Side-chain changes in a nanobody designed against a DsrE family protein

The target is a DsrE family protein from the PVC group of bacteria, possibly a single domain of it. The binding site spans helices, loops and short stretches of strand, and mixes charged side chains with nonpolar patches.

Target sequence: MKVAIIVISDPQSGGDEAEGRAINALVLAHECKEGGDEVALIFKGAGTRWPERLSRLDHRASALYNSVRDTVRGASRTCAKNFGAAESAVAAGVPLIADTPLAGTEGVLGLRPYLADDWKLVVF

Starting nanobody (VHH) sequence: QVQLQESGGGLVQAGGSLRLSCAASGSISSFDAVGWYRQAPGKQREFVAISTDEEEVAAGSVKGRFTISRDNAKNTVYLQMNSLEPEDTAVYYCNVKLRIDNYWGQGTQVTVSA

The predicted pose of the binder on its target:
């Protein structure tokens, strides 16, 4: 199975609900990786703030994140810049992706290629 | 399909240096990201370094000691490892991200003796 897991929830304003969404995204990535699936973990929107949070050693999900760190595709470039997360995502070793041109932006990480290649998409 | 072949691993004493190479079958200038990960026995595969067109980043645990680079003309990615410590002992894997695809090499062993 091929699965793209997109994290949009906001660690800055979303409190426990956003954290719960991010943790469940990481759990799904772990389940699918252990099941032998192809996994792409993607940060878009306010979710581009997560790489820095999850890289902190004292974050409750840090160990879970590290277990699926090799599934990370990247963070959407324009999203990361708009949410003030570009520097922090890069410092956490998450590439900024701009493979999809969008007028008036520096480009975004596109999801349509995953849909076109029959990936299952799950948004958190 | 991208084929990746790592080389340059081996045994080195603590404080020593090694340079790993990863030869790619495609043009590395077209890749979204190239990187290095490592896996020690009984541990999960962990991030070491990544290079894009704009940035090179190393993990905090190796920052200042390890440097990723690439030679586009040779389609080769490098990891320069300085001030090696026994904790750096692992199998090192080359990784390529290209569009929706994620490619891995077979790995090269690095062993750092005290």
């Amino acid at each position: 199975m091929k699965v793209a897991i997109i994290v949009i929830s906001d660690p800055q304003s979303g409190g426990d609900e956003a954290e719960g969404r991010a943790i469940n995204a990481l759990v799904l990535a772990h389940e699918c990786k252990e099941g032998g699936d192809e996994v792409a973990l993607i940060f878009k929107g306010a979710g581009t703030r997560w790489p820095e949070r999850l890289s902190r050693l004292d974050h409750r999900a840090s160990a879970l994140y590290n277990s699926v760190r090799d599934t990370v595709r990247g963070a959407s470039r324009t999203c990361a810049k708009n949410f003030g997360a570009a520097e922090s995502a890069v410092a956490a070793g998450v590439p900024l992706i701009a493979d999809t041109p969008l007028a008036g932006t520096e480009g975004v990480l596109g999801l349509r290629p995953y849909l076109a290649d029959d990936w299952k998409l799950v948004v958190f | 399909q991208v084929q990746l072949q790592e080389s340059g691993g081996g045994l080195v004493q603590a404080g020593g240096s090694l340079r790993l190479s990863c030869a790619a079958s495609g043009s590395i200038s077209s890749f979204d990201a190239v990187g290095w990960y490592r896996q020690a026995p009984g541990k999960q595969r962990e991030f070491v370094a990544i290079s894009t067109d704009e940035e090179e980043v190393a993990a905090g645990s190796v920052k200042g000691r390890f440097t990723i680079s690439r030679d586009n003309a040779k389609n080769t990615v490098y990891l320069q490892m300085n001030s090696l410590e026994p904790e750096d002992t692992a199998v090192y894997y080359c990784n390529v991200k290209l569009r929706i695809d994620n490619y891995w090499g077979q790995g090269t062993q690095v062993t750092v003796s005290a």

All structures and outcomes here come from computation, not from measurement. Numbering is sequential along each chain and follows no antibody scheme. Residues belong to the binder unless marked as the target's.

In the starting design, the framework lies against target Ser67, Arg69 and Asp70, and CDR1 meets target Arg73 and Pro95. CDR2 covers target Arg77, Val90, Gly93 and Pro95, while CDR3 reaches from target Val72 and Arg73 to Pro113, Tyr114, Asp117 and Trp119. Each variant is made from and compared with the baseline, the best design so far.

Val57Ala in CDR2 with Leu98Lys in CDR3 is expected to reduce affinity. Ala57 still touches target Val90 but no longer reaches Gly93, and position 98 has no lasting contact before or after. Lys97 and Asn102 gain contacts, so the cause is unclear.

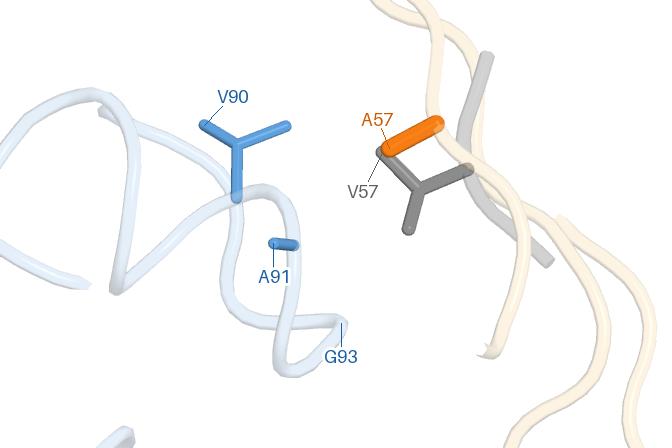
Val57Ala beside target Val90, Ala91 and Gly93, with the old side chain gray, the new one orange and target residues blue. Each close-up shows one of several predicted models, with close polar atoms joined by dashes; the text goes by what most predictions agree on, which may be fewer bonds.

Ala33Ile, Glu55Leu and Ile100Asn, one in each CDR, are predicted to diminish binding greatly. The original residues rest on target Pro95, Val90 and the Tyr114 patch, respectively, but the variant cannot be placed reliably. Polar asparagine may suit that largely nonpolar patch poorly, though the changes cannot be separated.

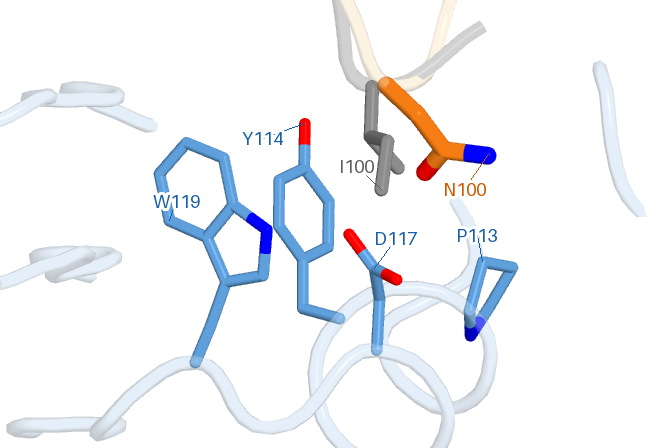
Ile100Asn, laid onto the earlier design's pose, near target Pro113, Tyr114, Asp117 and Trp119.

With Ala33Phe and Glu55Asp, computed binding goes down. Phe33 keeps target Pro95 and adds Arg73, and Asp55 stays on target Val90. However, Lys97 loses its hydrogen bond to the target Val72 backbone, and Phe47 and Val57 lose some packing, suggesting that the pair unsettles its neighbours.

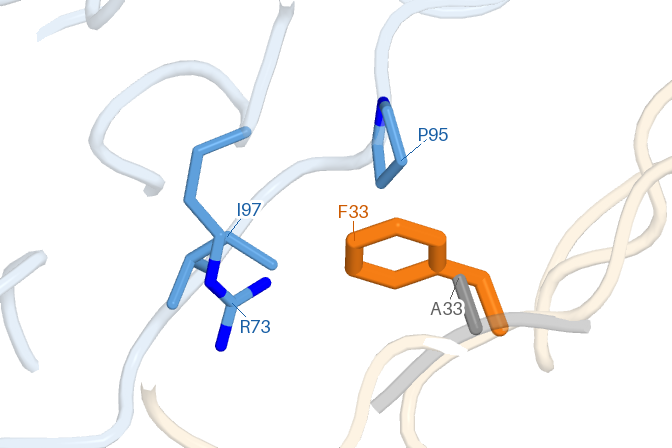
Ala33Phe with target Arg73, Pro95 and Ile97.

Val57Ala with the CDR3 changes Arg99Gly and Asp101Arg is expected to enhance affinity. Whereas Asp101 has no regular partner, Arg101 forms salt bridges with target Glu38 and Asp117, despite the nearby positive charge of target Lys2. Gly99 preserves the backbone hydrogen bond to target Arg73, Ile100 gains one to target Tyr114, and Ala57 only grazes the surface valine covered. Charge pairing plausibly contributes, and all three changes enter the baseline.

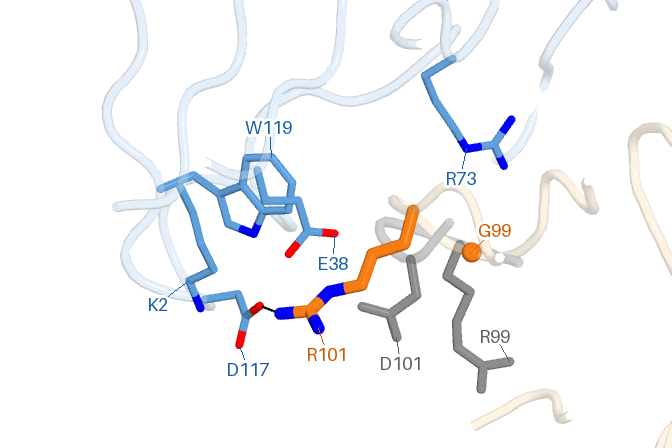
Asp101Arg and Arg99Gly with target Lys2, Glu38, Arg73 and Asp117.

The modelled interaction gets much weaker with Ala33Glu and Ile100Ser. Glu33 trades packing on target Pro95 for a salt bridge with Arg73. Ser100 hydrogen-bonds to target Asp117 but offers the surrounding rings less nonpolar surface than isoleucine. The binder shifts, and Ile50 and Thr52 lose their packing.

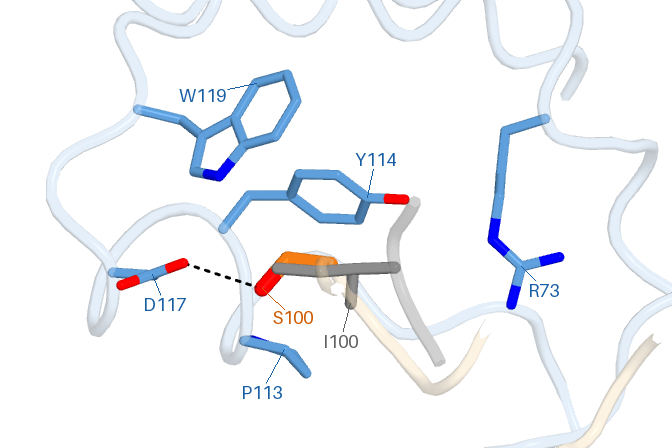
Ile100Ser with target Pro113, Tyr114, Asp117 and Trp119.

A variant carrying Ala57Thr and Arg101Asn is predicted to bind far more weakly. Thr57 settles against target Gly93, but Asn101 finds nothing to replace the salt bridges to target Glu38 and Asp117. Lys97 and Ile100 also lose contacts, which suggests a looser CDR3.

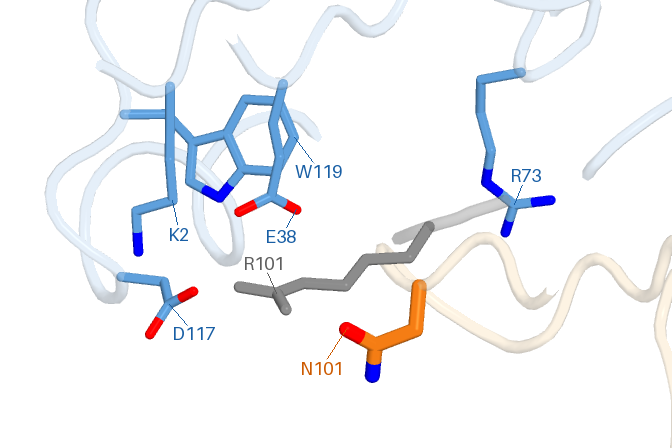
Arg101Asn with target Lys2, Glu38 and Asp117.

Gly99Trp with Arg101Asp is expected to reduce affinity sharply. Trp99 adds packing against target Pro113 and Tyr114, but Asp101 is disengaged, as might be expected of an acid near target Glu38 and Asp117. The hydrogen bonds from Lys97 to target Val72 and from Ile100 to target Tyr114 also disappear.

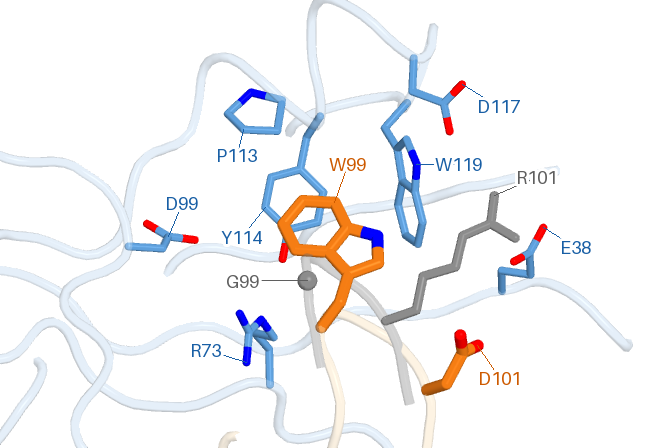
Arg101Asp and Gly99Trp with target Glu38, Pro113, Tyr114 and Asp117.

For Ala33Tyr, Glu55Asp and Arg101Lys together, computed binding goes down steeply. Tyr33 and Asp55 retain target Pro95 and Val90, respectively, but Lys101 fails to keep arginine's salt bridges. Positive charge alone may be insufficient without the reach and broad hydrogen-bonding head of arginine, although the other changes could share responsibility.

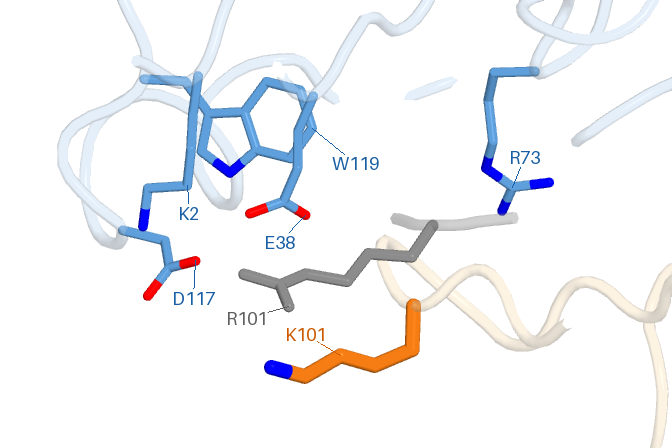
Arg101Lys with target Glu38, Asp117 and Trp119.

Pairing Glu55Leu with Ile100Ser is predicted to diminish binding greatly. Leu55 lies on target Val90 as glutamate does. Ser100 holds on to target Tyr114 but gives up Pro113, Asp117 and Trp119, pointing to a need for more nonpolar bulk at this position.

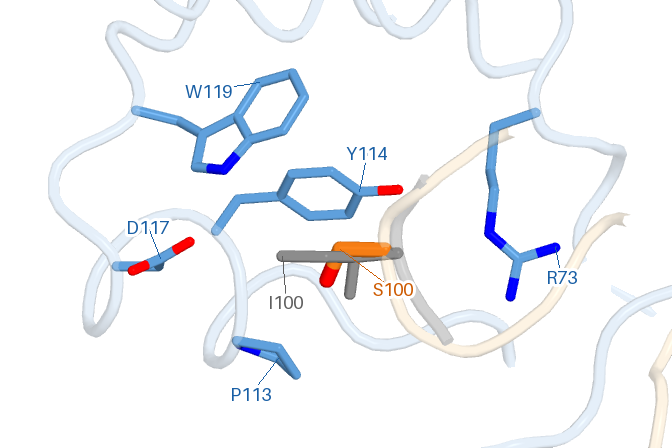
Ile100Ser beside target Pro113, Tyr114, Asp117 and Trp119.

With Ile50Thr in CDR2 and Asn102His in CDR3, the modelled interaction gets much weaker. Thr50 still meets target Gly93. His102 lies against target Thr71 and Val72, and its hydrogen bond goes to the target backbone at Asp70 instead of Val72. Framework Arg45 loses its salt bridge to target Asp70 and Ile100 its bond to target Tyr114, losses that may outweigh the added packing.

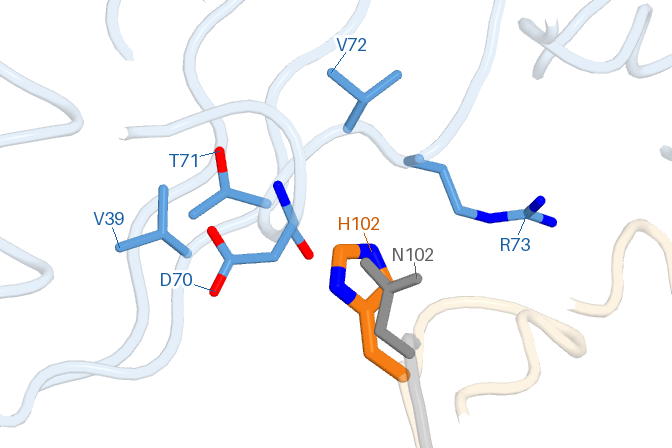
Asn102His with target Asp70, Thr71 and Val72.

Glu54Asp in CDR2, together with Leu98Ile and Arg101Tyr, is expected to reduce affinity. Asp54 preserves the salt bridge to target Arg77, and position 98 remains peripheral. Tyr101 lies against target Glu38 and Trp119 and hydrogen-bonds to Asp117, but these neutral contacts seem to replace the salt bridges only in part.

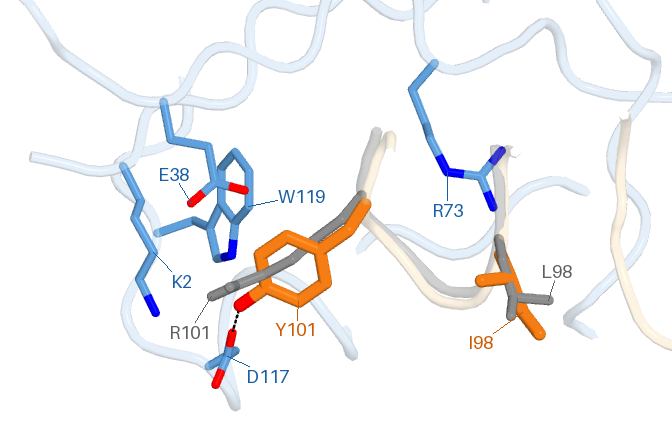
Arg101Tyr and Leu98Ile with target Glu38, Arg73, Asp117 and Trp119.

The variant with Glu56Asp in CDR2 and Leu98Lys is predicted to bind more tightly. Neither acid at position 56 engages the target, and Lys98, like leucine, only brushes target Arg73. Glu54 gains packing on target Val90, but the changed residues' own contacts do not explain the result. Both changes join the baseline.

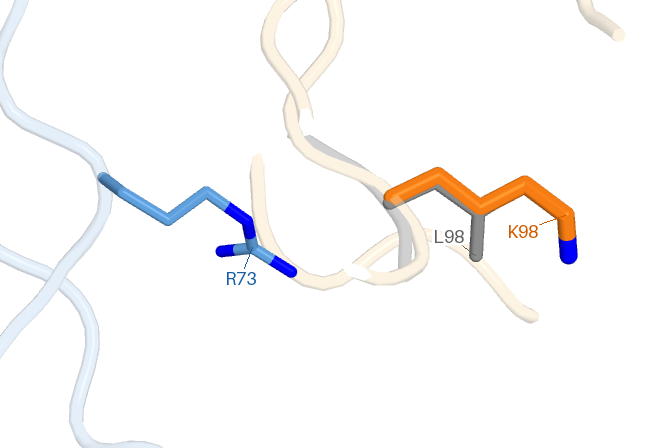
Leu98Lys beside target Arg73.

Ala33Gly and Glu55Gly are predicted to boost binding. Position 33 lets go of target Pro95, and position 55 now only skims target Val90. Meanwhile, Glu54 gains packing on target Leu96, and Arg101 adds a backbone hydrogen bond to target Arg73. Small, flexible glycines may let the loops settle more closely. Both are carried into the baseline.

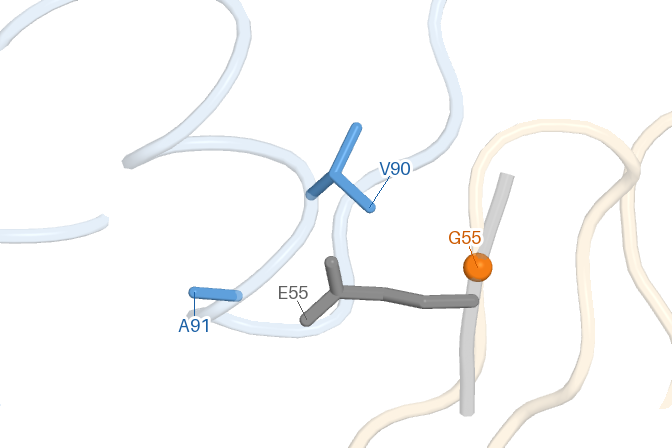
Glu55Gly with target Val90 and Ala91.

With Lys98Leu and Arg101Ser, computed binding goes down. Position 98 stays at the margin of target Arg73. The short, neutral Ser101 forms no salt bridges and scarcely reaches target Glu38, while Asn102 loses its hydrogen bond to target Val72. Either change may contribute.

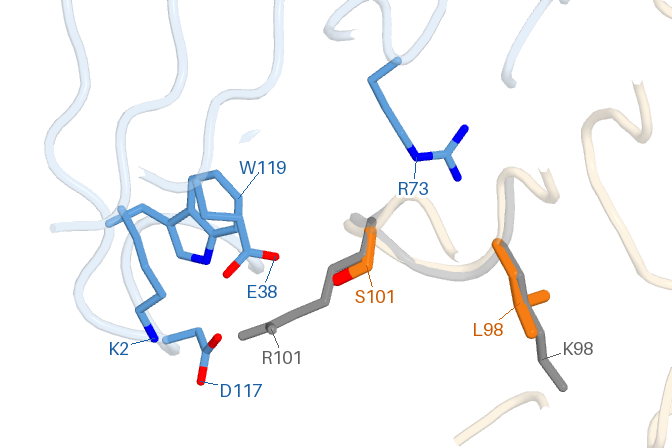
Arg101Ser and Lys98Leu with target Glu38, Arg73 and Asp117.

Ile100Leu with Arg101Asn leaves predicted binding about the same, so the baseline stands. Leu100 reproduces isoleucine's contacts. Asn101 gives up the salt bridges but, unlike in the earlier asparagine variant, hydrogen-bonds to target Glu38 and rests on Trp119. In this setting, arginine appears replaceable.

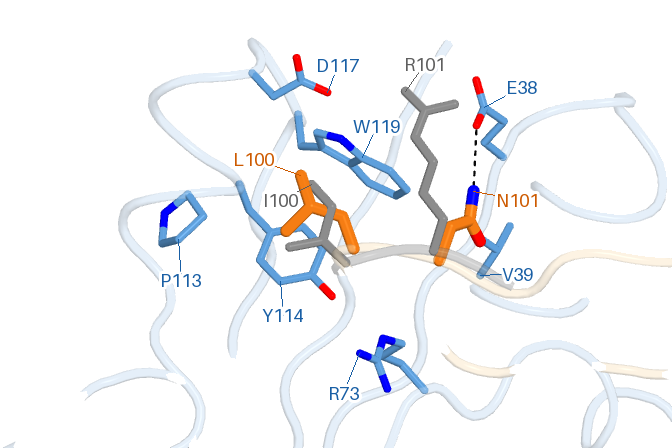
Ile100Leu and Arg101Asn with target Glu38, Tyr114, Asp117 and Trp119.

The CDR2 pair Glu54Phe and Gly55Val makes the modelled interaction weaker. Phe54 keeps target Val90 and Leu96 and adds Ala86 and Glu87, but cannot pair with target Arg77, which bridges to binder Asp53 instead. Val55 presses on target Val90. The extra packing apparently fails to offset losing the acid, the glycine or both.

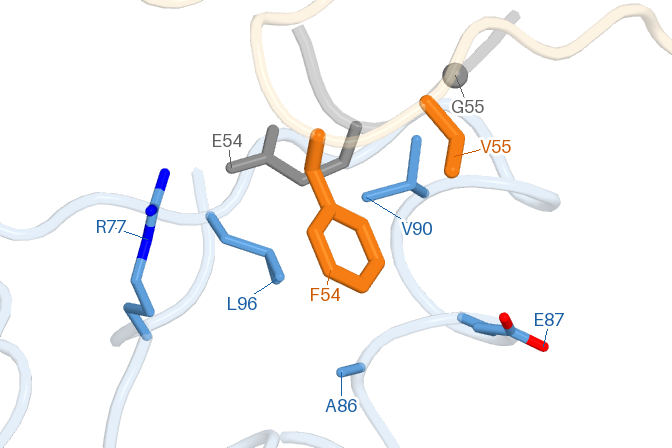
Glu54Phe and Gly55Val with target Arg77, Glu87, Val90 and Leu96.

A variant with Gly55Lys and Arg101Ile is predicted to bind far more weakly. Lys55 makes fuller contact with target Val90, while Ile101 touches only target Trp119. A nonpolar side chain cannot pair with target Glu38 or Asp117, which probably accounts for some of the loss.

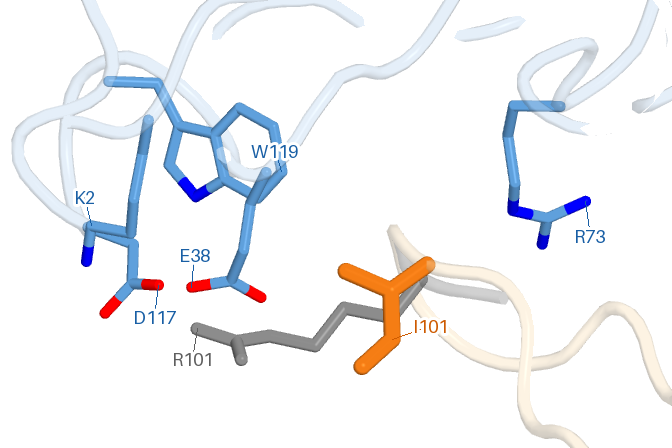
Arg101Ile with target Glu38, Asp117 and Trp119.

After Thr52Met in CDR2 and Ile100Phe, expected affinity is essentially unchanged, and the baseline is retained. Met52 extends from target Pro95 to Val90, Gly93 and Val94, and Phe100 covers the same patch as isoleucine. Any gain may be cancelled as Gly99 loses its hydrogen bond to target Arg73 and Arg101 its salt bridge to target Asp117.

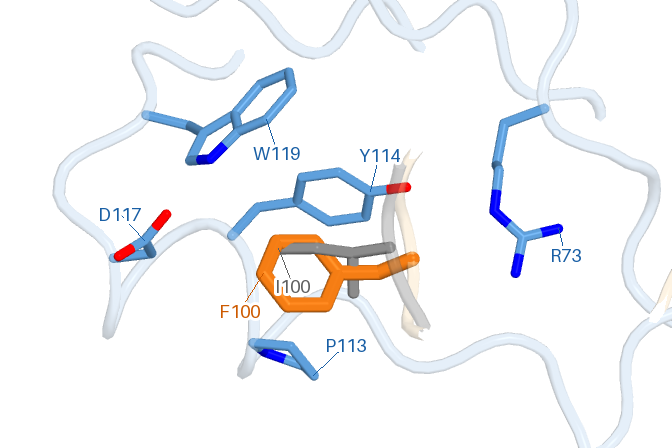
Ile100Phe with target Pro113, Tyr114, Asp117 and Trp119.

The best design overall carries Ala33Gly, Glu55Gly, Glu56Asp, Val57Ala, Leu98Lys, Arg99Gly and Asp101Arg. It is predicted to bind far more tightly than the starting design, with a confidently modelled interface.

Final nanobody sequence: QVQLQESGGGLVQAGGSLRLSCAASGSISSFDGVGWYRQAPGKQREFVAISTDEGDAAAGSVKGRFTISRDNAKNTVYLQMNSLEPEDTAVYYCNVKKGIRNYWGQGTQVTVSA

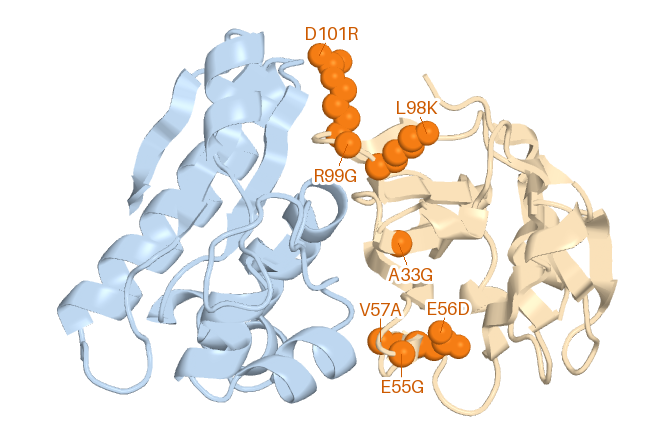
The whole final complex, with the target pale blue, the binder pale orange and side chains that differ from the start as orange spheres.

Against this target, the predictions favor a CDR3 that combines nonpolar packing with charge pairing. Position 100 suits a sizeable hydrophobic residue against target Pro113, Tyr114 and Trp119: isoleucine serves, and leucine and phenylalanine appear tolerated. Position 101 suits arginine, reaching target Glu38 and Asp117. Every variant replacing that arginine has weaker computed binding, except the one pairing Asn101 with Leu100. These preferences are inferences, since no change is tested alone.

Around this core, the favored design keeps Lys97 and Asn102 bonded to the target Val72 backbone, the acids Asp32 and Glu54 paired with target Arg73 and Arg77, and framework Tyr37, Arg45 and Trp104 gathered at target Asp70. The predictions also favor glycine at positions 33 and 55. They argue against bulky residues at 33, small polar residues at 100, acidic or aliphatic residues at 101, and added packing that costs existing hydrogen bonds and salt bridges.